# Mutating a two-helix minibinder against TamA

A phenylalanine in a loop is the landmark of this site on the bacterial autotransporter assembly complex protein TamA. Beside it, the target's strands present small and hydrophobic side chains, while the neighbouring loops mix aliphatic and charged residues. The binder is a 67-residue miniprotein with two helices. All structures and binding outcomes described here are computed, not measured.

Target sequence: LGGLYPVGKWVFKARTELGGVVTPDFNSLPKSLRFFAGGDQSVRGYAYQSLGPIDSTGQVIGGQYLFTASAEVMHPVYGRDWWGAAFVDTGNAFDALSAIDLNTGAGIGIRWRSPVGMVRVDVAYPFDGNQRTPRLHLGIGTAF

Starting binder: NILLERILDALKKRQKKLEKKLEEVKKRREEGDDEEDEILEALLKFALAVLKVQIKIVEAALAKEEN

In the starting model, binder helix 1 runs along the target's loops, reaching L97, I100, L102, F127 and D128. Helix 2 lies mainly across the strands, over A71, V88, A106 and G107. Each trial mutates the working design, meaning the best design so far, and is compared with it.

## Trial 1. L11F

In the calculations, L11F appears to boost binding. The binder's L11, in helix 1, touches only target L102. Phenylalanine keeps that contact and also reaches target F67, so the larger ring probably fills hydrophobic space between loop and strand. L11F enters the working design.

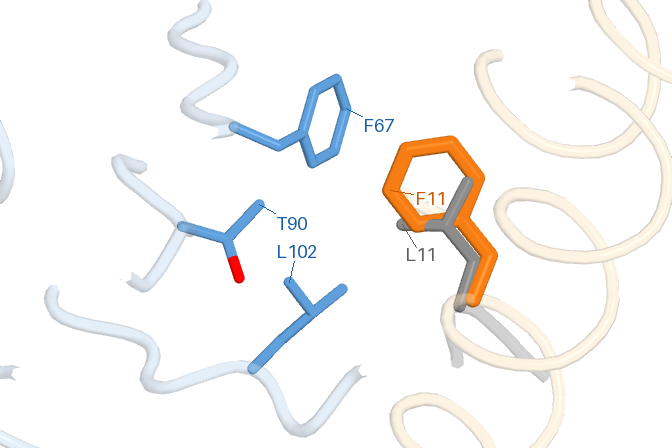
Binder mutation L11F beside target F67, T90 and L102, with the old side chain in gray, the new one in orange and target residues in blue. Here and below, any dashes link polar atoms that lie close in one sampled model; a bond that most other predictions lack is treated as absent in the text.

## Trial 2. R6K/L44A/F46L

The predicted effect of R6K/L44A/F46L on binding is a reduction. In helix 2, the binder's F46 covers target V73, A86, F87 and V88, whereas leucine reaches only V88. Binder A44 still touches target F127, and K6 keeps target L97 but loses S98. Binder K21 also loses its hydrogen bond to the F127 backbone. Poorer coverage of the strands is a plausible cause, though no mutation is isolated. The set is discarded.

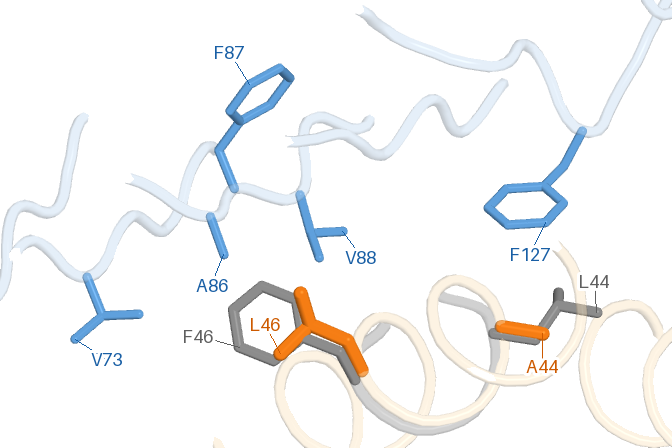
Binder mutations F46L and L44A with target V73, A86, F87, V88 and F127.

## Trial 3. R6N/L51H/Q54F

Adding R6N/L51H/Q54F should make predicted binding tighter. Binder N6 gives up arginine's contact with target S98 but forms a hydrogen bond to the L97 backbone. In helix 2, H51 meets target T90, where leucine had no steady partner. Binder Q54 only grazed target A69 and T90, while F54 lies against A69, S70 and A71, whose small side chains plausibly leave room for a flat ring. Any of these could contribute, and all three mutations are carried forward.

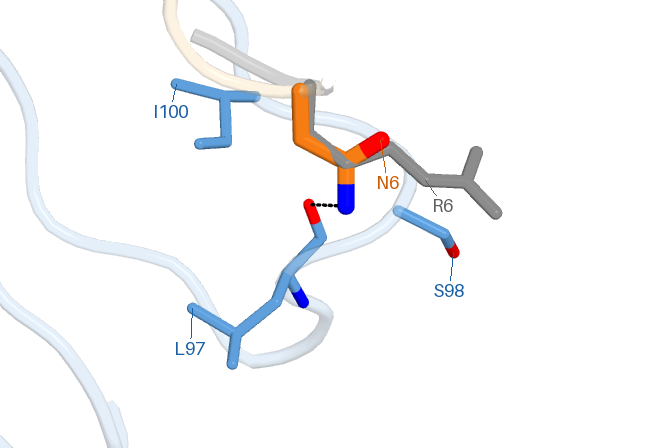
Binder mutation R6N beside target L97, S98 and I100.

## Trial 4. R14L/A47F/F54S

Predicted binding after R14L/A47F/F54S is sharply reduced. The model cannot place the binder reliably, so only the former contacts can be read. Binder R14 formed a hydrogen bond to the target's L102 backbone and a salt bridge with D128, A47 sat against V88, and F54 covered A69 to A71. The mutations remove a charge, add bulk at a close contact and delete a ring, and this trial cannot separate those effects. None is kept.

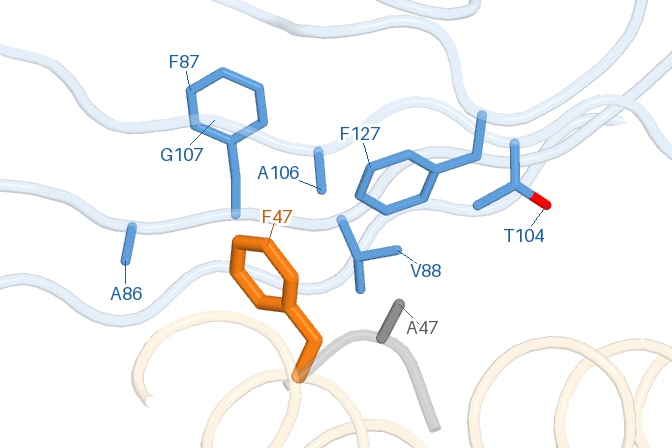
Binder mutation A47F among target F87, V88, T104, A106, G107 and F127.

## Trial 5. K21R/V50M

Against the working design, K21R/V50M likely loses on predicted binding. Binder R21, like the lysine, touches target F127 and donates a hydrogen bond to its backbone. Binder M50 meets the same A71 and V88 as valine. The contacts therefore do not explain the loss, and the pair is dropped.

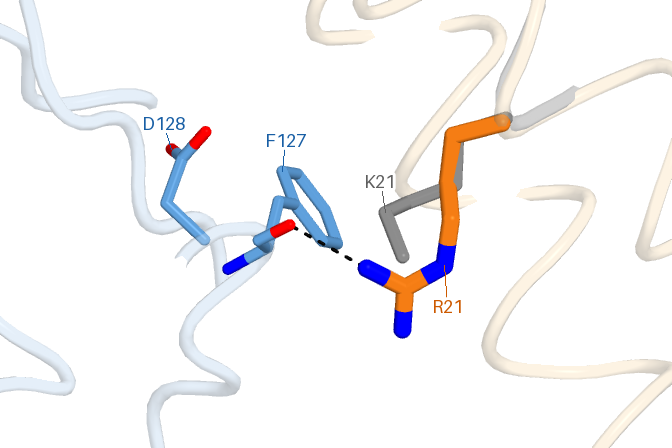
Binder mutation K21R next to target F127 and D128.

## Trial 6. A10M/L44Y/H51W

As modelled, A10M/L44Y/H51W appears to compromise binding severely. No dependable complex emerges. In the working design, binder A10 nestles against target I100 and L102, L44 against F127, and H51 against T90. Each mutation enlarges a side chain already touching the target, so crowding is a reasonable inference, although its location is unknown. The working design stands.

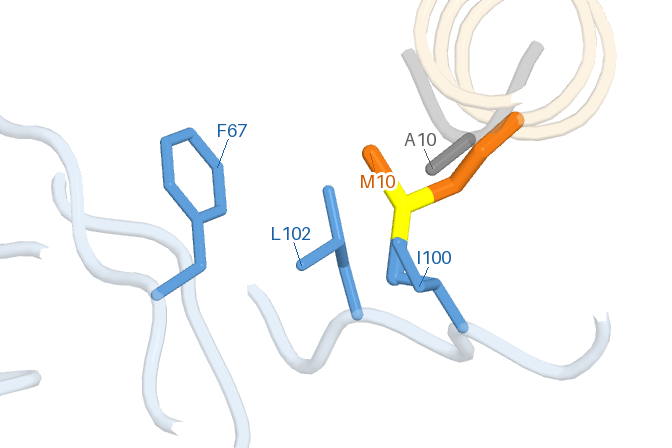
Binder mutation A10M near target F67, I100 and L102.

## Trial 7. N6V/V50Y

The computed effect of N6V/V50Y on binding is a large reduction. Binder V6 touches target L97 and I100, but its side chain cannot make asparagine's hydrogen bond. Binder Y50 keeps target A71 and V88, adds A69 and T90, and bonds to the A69 backbone. Its neighbours give way, however: H51 loses target T90, which F11 now touches, and F54 loses S70. The tyrosine may gain its contacts by disturbing a better arrangement, and the lost bond at position 6 may also matter. Neither mutation is retained.

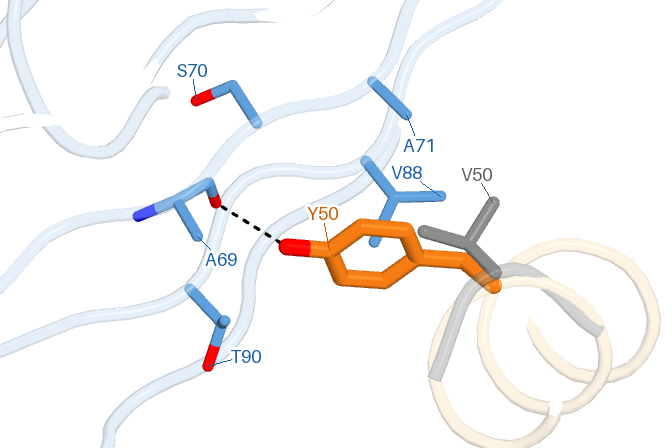
Binder mutation V50Y with target A69, S70, A71, V88 and T90.

## Trial 8. A47F

Introducing A47F should make predicted binding much weaker. The model again finds no trustworthy placement for the binder. Alanine lies directly against target V88, and a phenyl ring probably cannot fit without lifting helix 2 off the strands. This mutation alone could account for the result of trial 4, which thus says little about R14L or F54S. A47 stays.

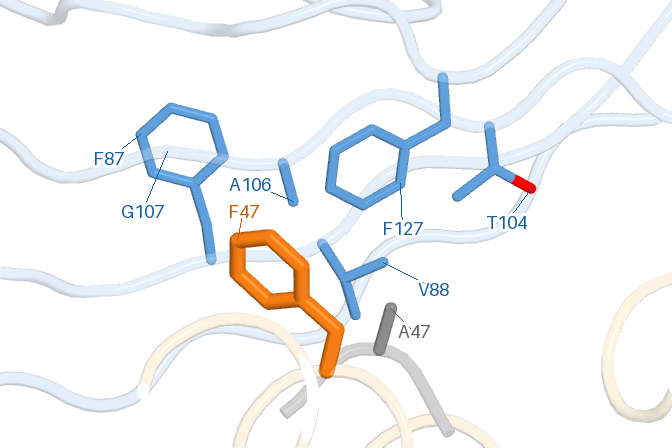
Binder mutation A47F facing target F87, V88, T104, A106, G107 and F127.

## Trial 9. R14T/K21R

Computed binding after R14T/K21R is improved. Binder T14 only brushes target T90, L102 and T104, giving up arginine's hydrogen bond to the L102 backbone and salt bridge with D128. Binder K17 now makes both interactions, and K13 gains a hydrogen bond to the target's I100 backbone. The shorter side chain may let these lysines approach the loop.

Binder R21 keeps the bond to the F127 backbone, though it lies near the like charge of target R132. K21R also appeared in trial 5, so its value may depend on the accompanying mutation. Both mutations join the working design.

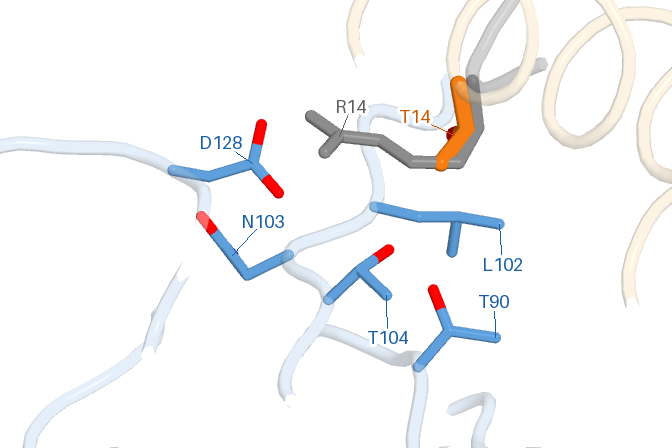
Binder mutation R14T with target T90, L102, N103, T104 and D128.

## Trial 10. K17R

Against the working design, K17R likely ties on predicted binding. Arginine preserves the interactions with target L102 and D128 and adds a salt bridge to D101, but binder K13 loses its bond to the I100 backbone. The gain and loss may cancel. Either basic residue seems to suit these acidic loops, and K17 remains.

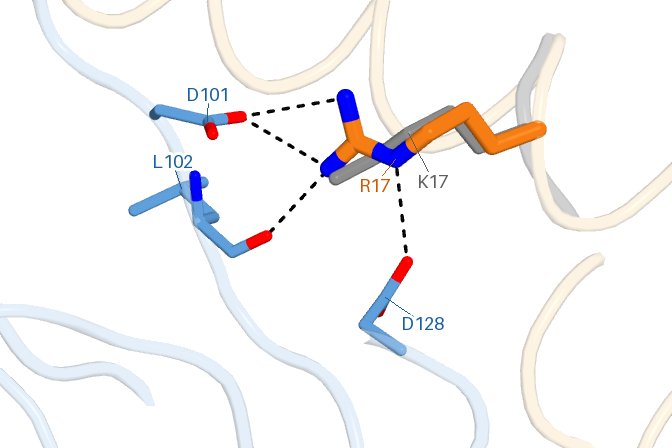
Binder mutation K17R beside target D101, L102 and D128.

## Trial 11. L43A/F46Y/F54Y

In the model, L43A/F46Y/F54Y appears to compromise binding. Binder L43 covers target A106, G107 and Y125, whereas alanine touches only F127, and binder E36 also stops resting against Y125. Binder Y46 keeps the phenylalanine's contacts and adds a hydrogen bond to the target's A86 backbone. Binder Y54 retains target A69 but loses S70 and A71. The new bond apparently cannot offset the lost packing, and the set is rejected.

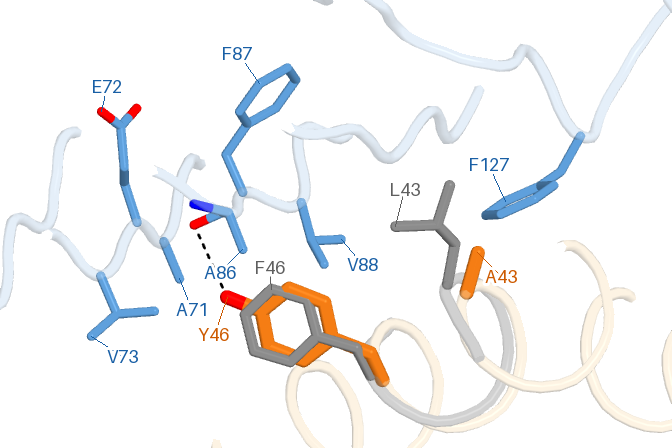
Binder mutations F46Y and L43A with target A71, V73, A86, F87, V88 and F127.

## Trial 12. L40W/F46L

The modelled effect of L40W/F46L on binding is a reduction. Binder W40 extends leucine's contacts with target Y125 and F127 to P126 and R132, and binder T14, I39 and A47 also gain contacts. L46, however, keeps only target V88, losing A86 and F87. The parallel with trial 2 suggests that position 46 needs its ring, although F46L is not isolated in either case. The pair is set aside.

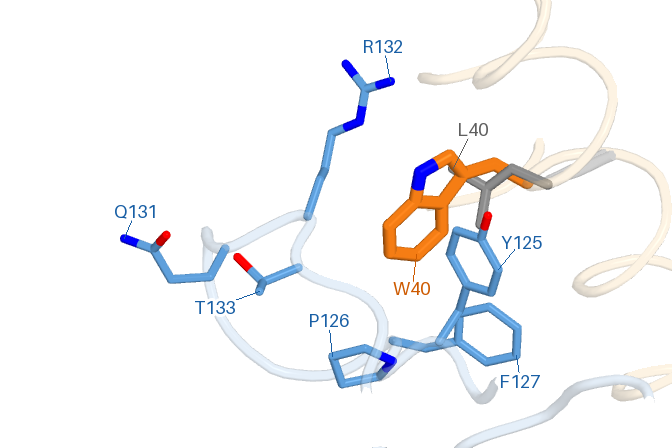
Binder mutation L40W near target Y125, P126, F127 and R132.

## Trial 13. N1S/K20A/I39L

Adding N1S/K20A/I39L should tighten predicted binding. Binder position 1, at the N-terminus, and position 20, in helix 1, have no steady target contact before or after. In helix 2, L39 just reaches target Y125, which isoleucine did not. So little contact hardly explains the gain, and an indirect effect on the helices is possible. All three mutations are adopted.

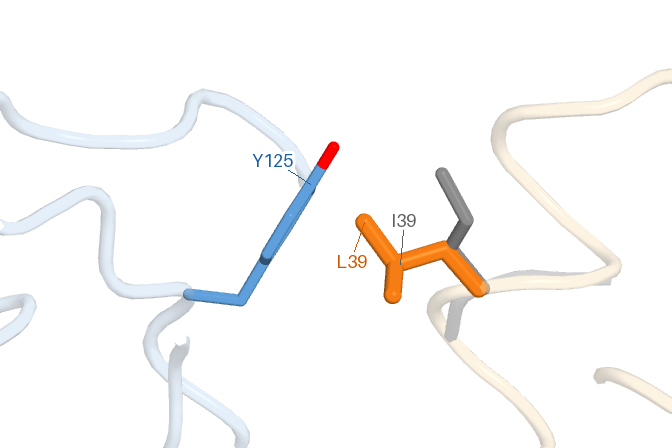
Binder mutation I39L beside target Y125.

## Trial 14. L3M/I7S/F54M

Predicted binding after L3M/I7S/F54M is reduced. Binder L3 skims target L18 and L97, and methionine skims only L97. Binder S7 loses isoleucine's contact with target F67, and M54 loses the ring's contacts with A69, S70 and A71. Binder R21 and L39 pick up target R132 and I108, respectively, but this seems insufficient to replace the hydrophobic packing. The working design is unchanged.

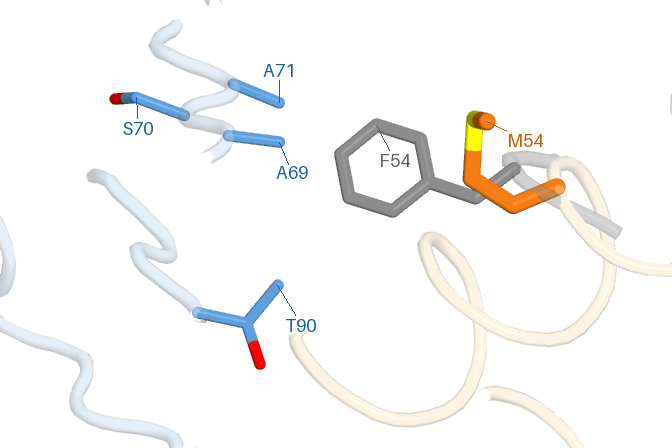
Binder mutation F54M with target A69, S70, A71 and T90.

## Trial 15. N6E/F11S/L43F

Against the working design, N6E/F11S/L43F likely loses heavily on predicted binding. Binder E6 touches target L97 and S98 but lacks asparagine's donor for the backbone hydrogen bond. Binder S11 loses target F67 and only grazes L102, undoing the gain of trial 1. Binder F43 trades target A106 for I108 and F127, while E36 loses its hold on Y125 and V50 leaves A71. Both helices appear less well seated, and the mutations are discarded.

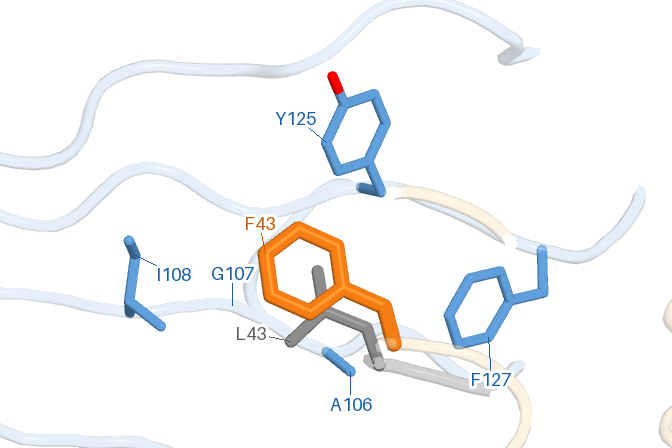
Binder mutation L43F among target A106, G107, I108, Y125 and F127.

## Trial 16. F11Y/L43A

In the calculations, F11Y/L43A appears to weaken binding greatly. Binder Y11 keeps target F67 and L102 and adds T90, and H51 gains T104. As in trial 11, A43 abandons target A106, G107 and Y125 for F127. Binder E36 and V50 again lose target Y125 and A71. A poorly seated helix 2 is a plausible cause, though burying the tyrosine hydroxyl could also be costly. Neither mutation is kept.

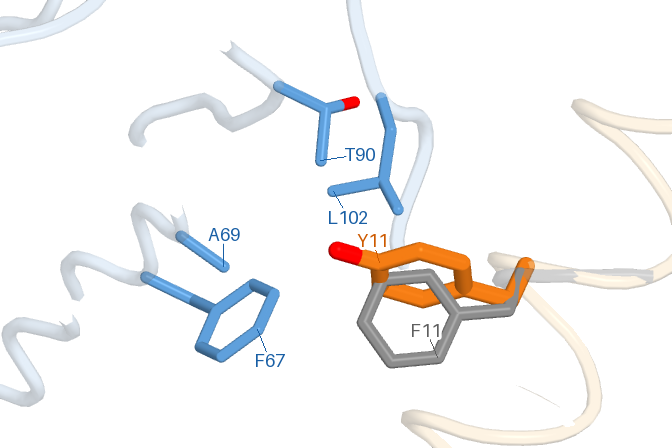
Binder mutation F11Y with target F67, A69, T90 and L102.

## The final design and what the site favors

The best design is that of trial 13, carrying N1S/R6N/L11F/R14T/K20A/K21R/I39L/L51H/Q54F. It is predicted to bind far better than the starting design, and its interface is modelled with confidence.

Final binder: SILLENILDAFKKTQKKLEARLEEVKKRREEGDDEEDELLEALLKFALAVHKVFIKIVEAALAKEEN

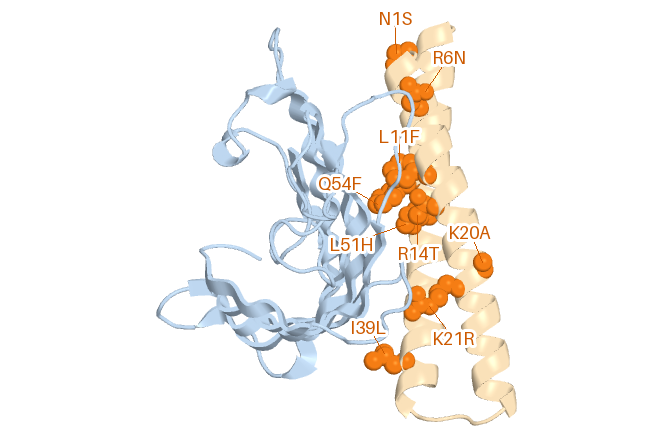
The whole final complex, with the target in pale blue, the binder in pale orange and side chains that differ from the start as orange spheres.

On the target's strands, the predictions favor hydrophobic side chains of matched size. Binder F46 covers target A86 to V88, F54 covers A69 to A71, and L43 lies over A106, G107 and Y125. Between them, the binder's small A47 and compact V50 meet target V88, with H51 beside T90. Binder I7 and F11 engage target F67, A10 fits against I100 and L102, and L18 and L44 flank F127.

Along the loops, the predictions favor donors for backbone hydrogen bonds and positive charges near the aspartates. Binder N6 bonds to target L97, K13 to I100 and D101, K17 to L102 and D128, and R21 to F127 and Q131. Lysine and arginine serve about equally at position 17, and position 14 can be short when these neighbours engage the loops.

The clearest thing to avoid is a bulky ring at binder position 47. Designs also fare worse in the predictions when they enlarge position 50, replace L43, or give up phenylalanine at 11, 46 or 54, although those mutations always come with others. Extra contacts are not favored for their own sake, particularly when existing packing on the strands is lost.